# Nanobody variants against HicB

The target is the pilus assembly protein HicB from Mycobacteriaceae.

Target sequence: MTQYTYRAEWLPDEKEYIGRCLEFPLLWSRGLSAGAAIADIEKQVEQEVADLLASDMDPPESLTDRHYTGKFMVRASPMLHARLTVEATEQGVSLNQWVIQKLAGRPPVSLSDFY

Starting nanobody, numbered sequentially along the chain: QVQLQESGGGLVQPGGSLRLSCAASGFTISNYAMSWVRQAPGEGREWVSVIDGVGGSTYYADSVKGRFTIARDNVKNTLYLLMDSLKSDDTAVYYCARSATPRGPFSSWGQGTQVTVSS

All structures and outcomes here are model predictions rather than experimental results.

## 1. N31→V + S107→R

How does the starting nanobody respond to N31→V in CDR1 plus S107→R in CDR3?

Predicted binding is weaker, so the starting design stays. Binder N31 only grazes target W28, while binder S107 hydrogen-bonds to target E48 and rests against D51 and L52. Arginine may be too long here despite the nearby acidic residues, but the variant has no reliable pose, and neither change can be singled out.

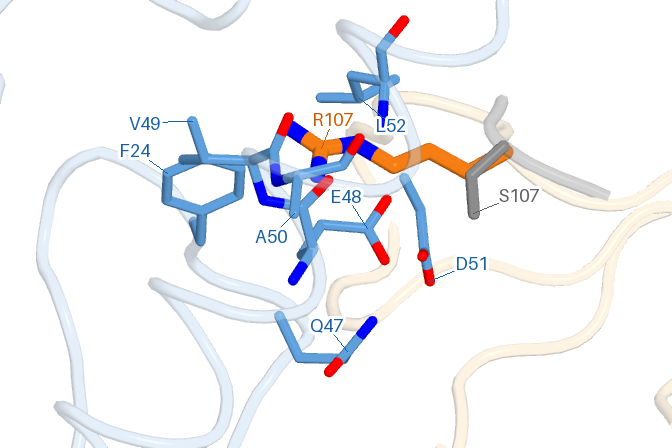
S107→R is overlaid on the earlier pose near target E48, D51 and L52, with the old side chain gray, the new one orange and target residues blue. Only one of the repeated predictions is pictured each time, with dashes for its possible hydrogen bonds; the text counts only contacts that most of the models share.

## 2. A100→D + P105→M

What does A100→D + P105→M do in the binder's CDR3?

The pair is predicted to diminish binding and is dropped. Binder A100 nestles among target F24, L27 and E48, and binder P105 lies on target L52 and M57. The variant cannot be placed with confidence. Aspartate would plausibly be uncomfortable between hydrophobic side chains and another negative charge, though the methionine may also contribute.

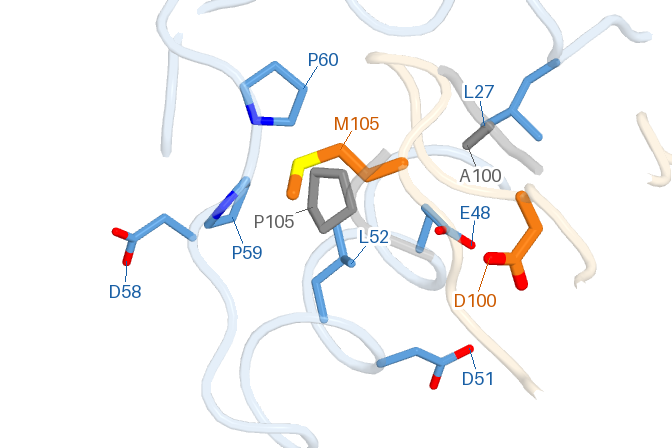
A100→D + P105→M is overlaid on the earlier pose near target L27, E48, L52 and P60.

## 3. V54→F + A100→S

How does the binder fare with V54→F in CDR2 plus A100→S in CDR3?

It is predicted to bind better, and becomes the best design so far. Where binder V54 meets only target W28, phenylalanine also reaches the hydrophobic strand residues L11 and I18. Binder S100 keeps alanine's packing and its backbone hydrogen bond with target L26, and adds a hydrogen bond to target E48. Either change could account for the gain, which comes although binder P102 loses contact with target L26.

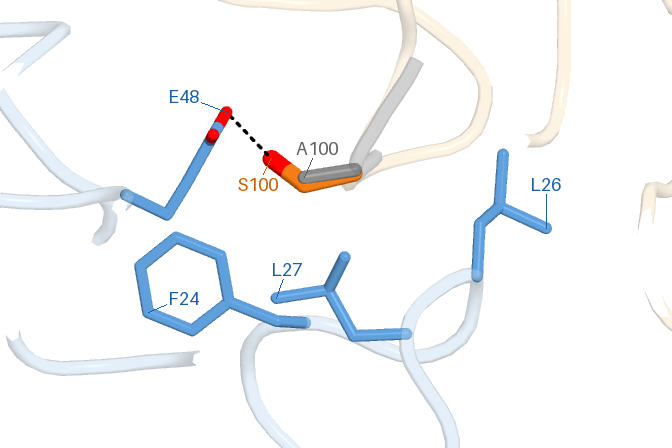
A100→S is shown with target F24, L26, L27 and E48.

## 4. P105→S + S107→T

What follows from P105→S + S107→T in the binder's CDR3?

Predicted binding is much weaker, and neither change is kept. In the best design so far, P105 covers target L52 and M57, while binder S107 hydrogen-bonds to target E48 and S55. No dependable pose emerges for the variant. Serine may give up proline's nonpolar contact and rigidity, and branched threonine may crowd the target helix.

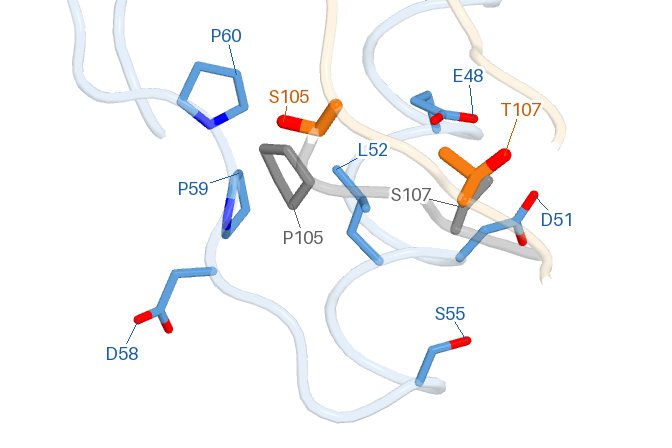
P105→S + S107→T is overlaid on the earlier pose near target E48, D51, L52 and S55.

## 5. P105→L

What is the effect of the binder change P105→L alone?

It is predicted to diminish binding sharply, so proline stays. Leucine is hydrophobic enough to suit target L52 and M57, yet the variant has no trustworthy pose. This suggests that proline offers more than a greasy surface, perhaps a backbone bend that shapes CDR3.

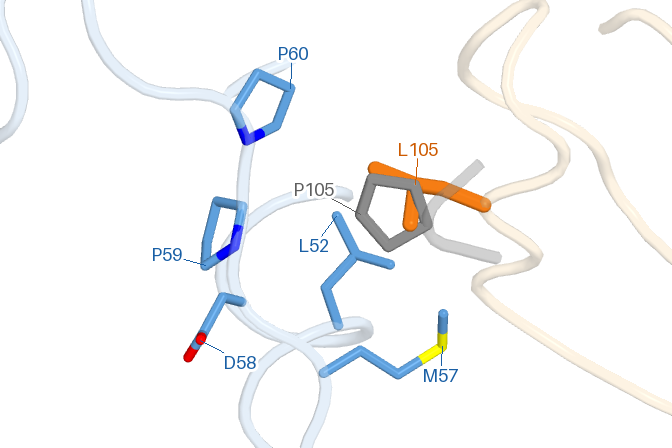
P105→L is shown with target L52, M57, D58, P59 and P60.

## 6. S107→G

What happens when S107→G removes this binder side chain?

Predicted binding is essentially unchanged, and serine is retained. Glycine loses the hydrogen bond to target E48 and the packing against D51 and L52, but keeps the backbone hydrogen bond to S55. Binder W109 also gains contact with target M57. The serine side chain therefore seems dispensable, or its loss is offset.

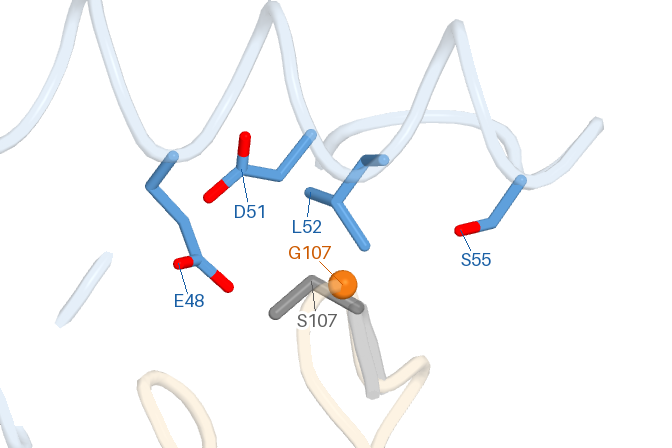
S107→G is shown with target E48, D51, L52 and S55.

## 7. A33→G

How does A33→G in the binder's CDR1 turn out?

Predicted binding is improved, and the change carries forward. Alanine leans on target L26, whereas glycine forms a backbone-to-backbone hydrogen bond with it. Binder S30 and N31 gain backbone hydrogen bonds to target W28 and Q44, respectively, and binder Y32 settles on target L27, though binder T101 leaves target F24. Removing the methyl group probably lets CDR1 lie closer.

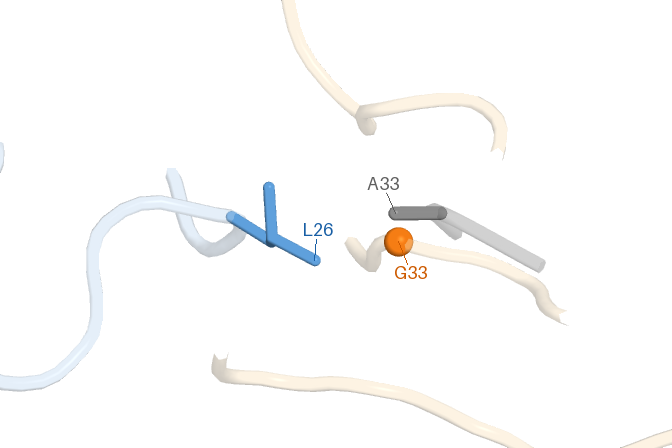
A33→G is shown beside target L26.

## 8. G55→D + S99→A

Where does G55→D in CDR2 plus S99→A in CDR3 leave the binder?

Predicted binding is stronger, so both changes join the best design so far. Binder position 55 makes no lasting target contact before or after, and position 99 only brushes target L26 and L27 either way. Backbone hydrogen bonds from binder G33 to target L26 and from binder G53 to target W28 are lost. The contacts do not explain this gain.

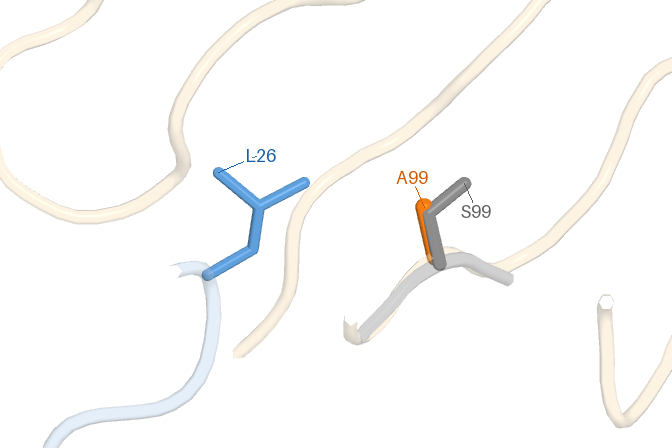
S99→A is shown beside target L26.

## 9. F106→L

What does the binder's CDR3 change F106→L bring?

The variant is predicted to bind worse and is set aside. Both side chains merely skim target L52 and M57, with leucine also near S55. Elsewhere, binder Y32, G33 and T101 gain contacts, while binder F54 loses target R20. These mixed shifts give no clear cause, though the aromatic ring may support the loop itself.

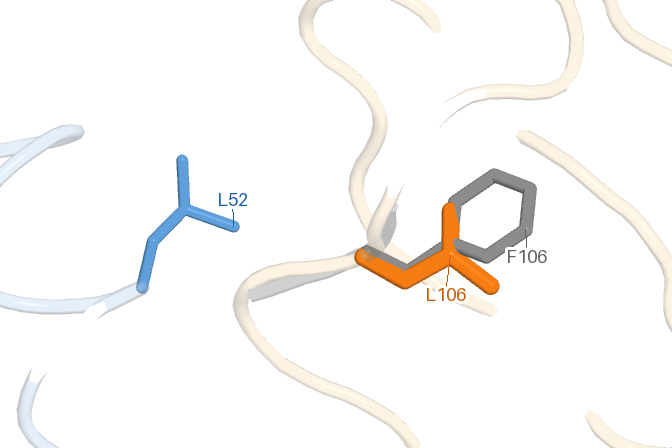
F106→L is shown beside target L52.

## 10. F54→V + S100→A

What happens when F54→V + S100→A restores the binder's starting residues at these positions?

Predicted binding is greatly reduced, so F54 and S100 remain. Valine still touches target R20 and W28 but no longer reaches L11 and I18, and alanine loses the hydrogen bond to target E48. Backbone hydrogen bonds made by binder S30, N31 and S107 also disappear. This agrees with variant 3, again without separating the two changes.

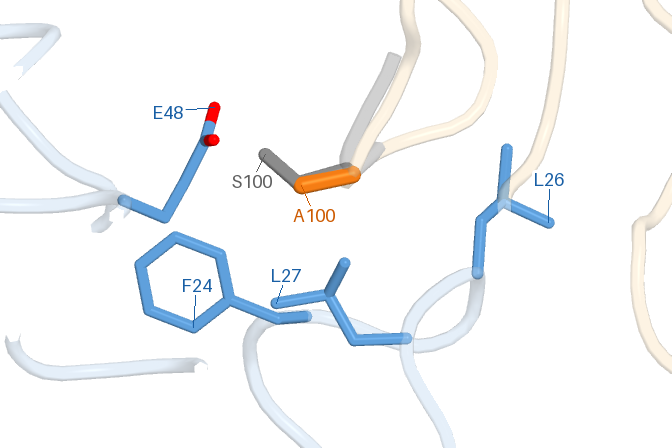
S100→A is shown with target F24, L26, L27 and E48.

## 11. S100→A + P105→Y

How does a binder with S100→A + P105→Y compare with the best design so far?

It is predicted to bind worse and is not kept. Binder A100 loses the hydrogen bonds to target E48 and L26, along with contact with L27. Tyrosine leaves target L52 and lies along the loop from M57 to P60. That new surface and some added CDR1 contacts apparently fail to make up for the losses.

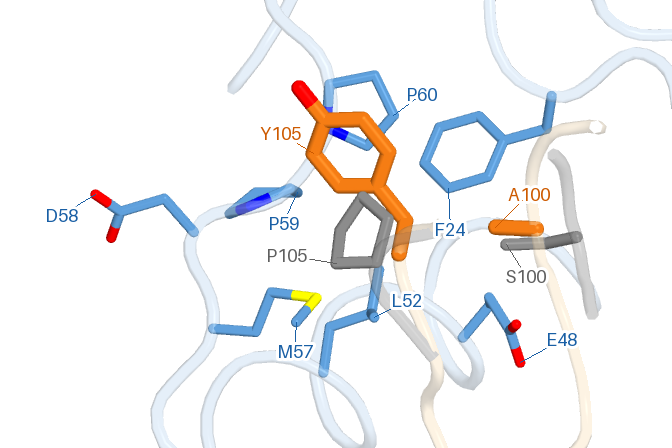
S100→A + P105→Y is shown with target F24, E48, L52, M57 and P60.

## 12. Y32→N + S100→W

What results from Y32→N in the binder's CDR1 plus S100→W in its CDR3?

Predicted binding is far weaker, and both changes are discarded. Binder Y32 ordinarily rests on target L27, and binder S100 fits among target F24, L27 and E48. The variant's pose is uncertain, but tryptophan probably overfills that space, while asparagine would remove an aromatic contact.

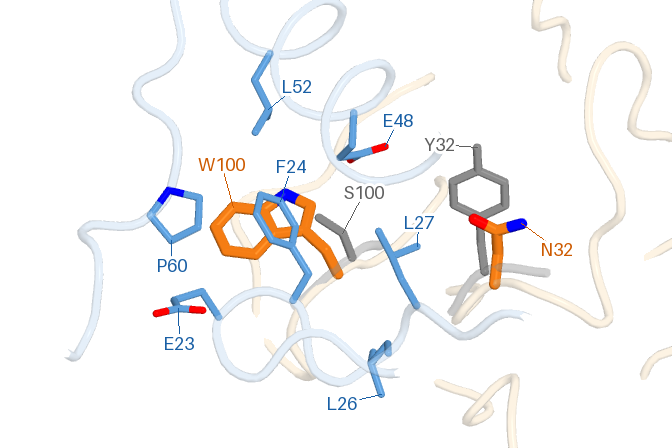
Y32→N + S100→W is shown with target F24, L26, L27 and E48.

## 13. V50→H + S100→L

How does the binder take V50→H in CDR2 plus S100→L in CDR3?

It is predicted to bind much worse, leaving the best design so far in place. Binder V50 hardly reaches target L26, whereas binder S100 is closely engaged, and the variant yields no reliable pose. Leucine adds bulk and its side chain cannot hydrogen-bond to target E48, although histidine could also disturb the nanobody.

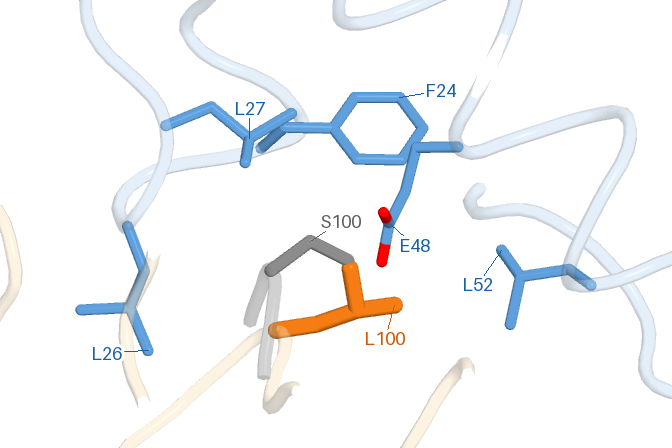
S100→L is shown with target F24, L26, L27, E48 and L52.

## 14. F106→P

What does F106→P do next to binder P105?

Predicted binding is reduced, so phenylalanine stays. Position 106 remains at the fringe of target L52 and M57, but binder P105 loses its contact with L52, even as binder W109 gains target M57. As in variant 9, the effect may be indirect, with phenylalanine helping to position the loop.

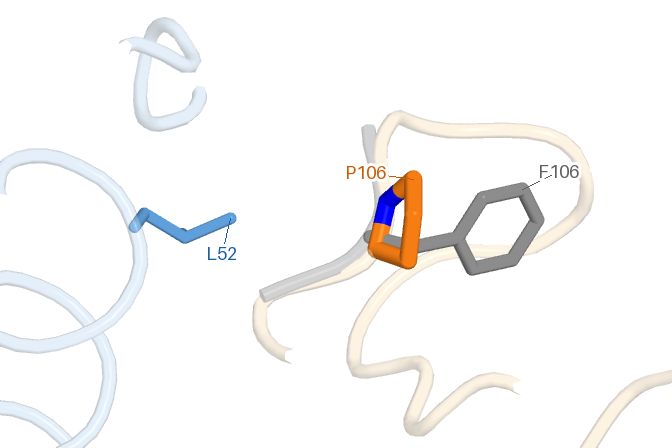
F106→P is shown beside target L52.

## 15. F54→I

What comes of F54→I alone in the binder's CDR2?

The change is predicted to diminish binding and is dropped. Isoleucine keeps contact with target I18, R20 and W28 but misses L11, and binder N31 loses its backbone hydrogen bond to target Q44. With position 54 isolated, the reach of the aromatic ring appears to matter beyond hydrophobicity alone.

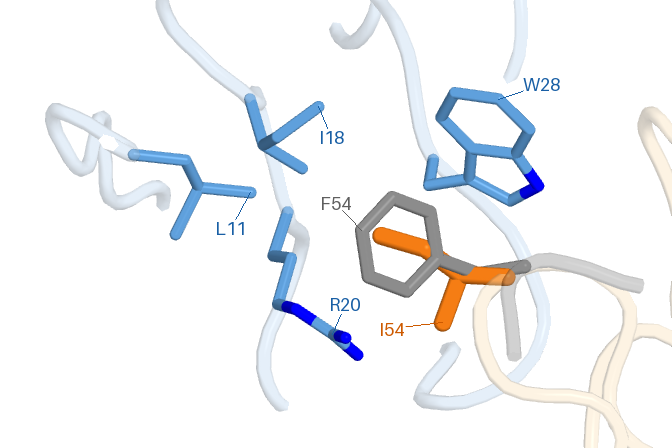
F54→I is shown with target L11, I18, R20 and W28.

## 16. I29→F

How does I29→F in CDR1 affect the binder?

It is predicted to boost binding and is carried forward. Neither residue steadily touches the target. However, binder N31 and G33 gain backbone-to-backbone hydrogen bonds with target W28 and L26, respectively, and binder Y32 gains contact with target Q44. Phenylalanine probably packs within the nanobody and aligns CDR1 with the target loop.

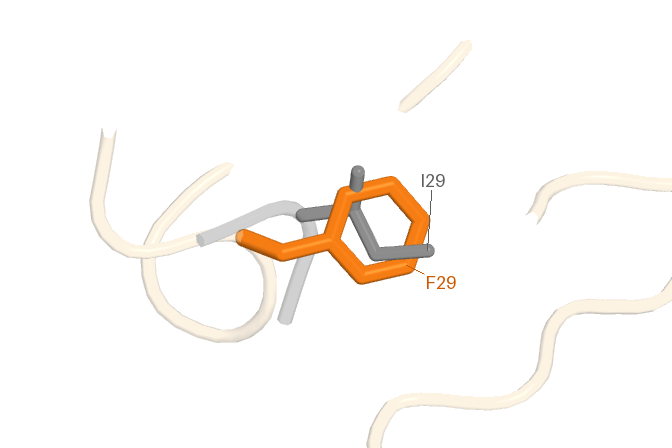
I29→F is shown with no target residue close enough to draw.

## 17. F54→K + P105→I

What is the outcome of F54→K + P105→I in the binder?

Predicted binding is weaker, and the pair is not kept. Lysine forms salt bridges with target E14 and E16 and keeps W28, but gives up L11, I18 and R20. Isoleucine keeps target L52 and trades M57 for P60. Binder S100 also loses target L26 and L27, and binder S107 loses target D51. The new charge pairs seem not to repay these combined losses.

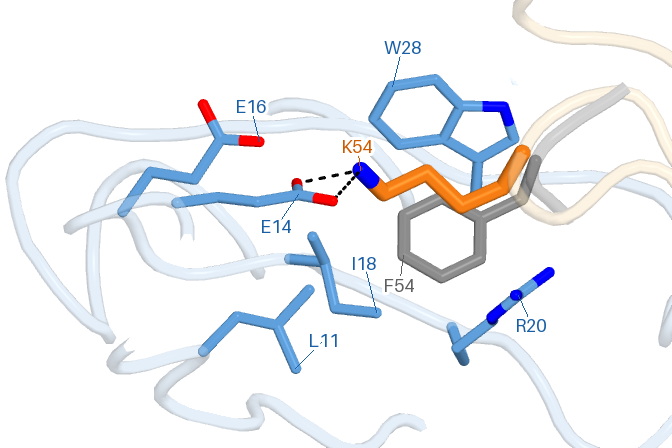
F54→K is shown with target L11, E14, E16, I18, R20 and W28.

## The overall best design

Variant 16 is the overall best and is predicted to bind far better than the start. It carries I29→F + A33→G + V54→F + G55→D + S99→A + A100→S.

Its sequence: QVQLQESGGGLVQPGGSLRLSCAASGFTFSNYGMSWVRQAPGEGREWVSVIDGFDGSTYYADSVKGRFTIARDNVKNTLYLLMDSLKSDDTAVYYCARASTPRGPFSSWGQGTQVTVSS

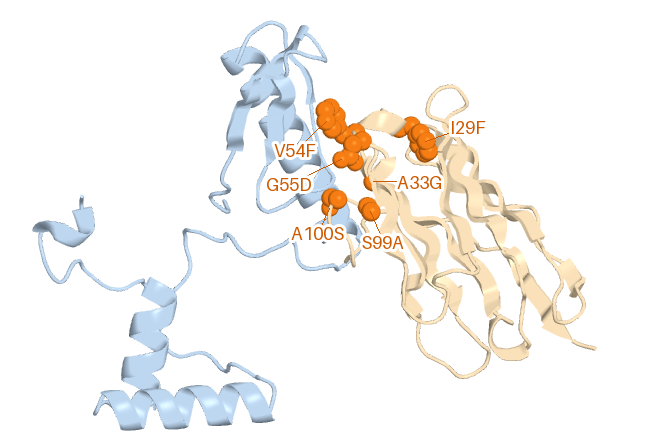
The whole complex shows the target in pale blue and the binder in pale orange, with side chains that differ from the start as orange spheres.

## What HicB wants from a binder

The predictions favor a binder whose backbone hydrogen-bonds to the target loop at L26 and W28. In CDR1, that goes with a tiny G33 and a supporting aromatic F29, while Y32 covers target L27 and Q44. In CDR2, they favor aromatic F54 across target L11, I18, R20 and W28.

In CDR3, the favored design has a small, polar S100 hydrogen-bonding to target E48, although this position is never changed alone. Binder R98 forms salt bridges with target E48 and D51, and binder P105 lies on target L52 and M57, perhaps steadied by binder F106. Binder position 107 tolerates glycine.

The predictions disfavor isoleucine at binder position 54, leucine at 105, and leucine or proline at 106. On the less direct evidence of paired changes, they also disfavor bulky or acidic residues at 100, valine or lysine at 54, and the other replacements tried for P105.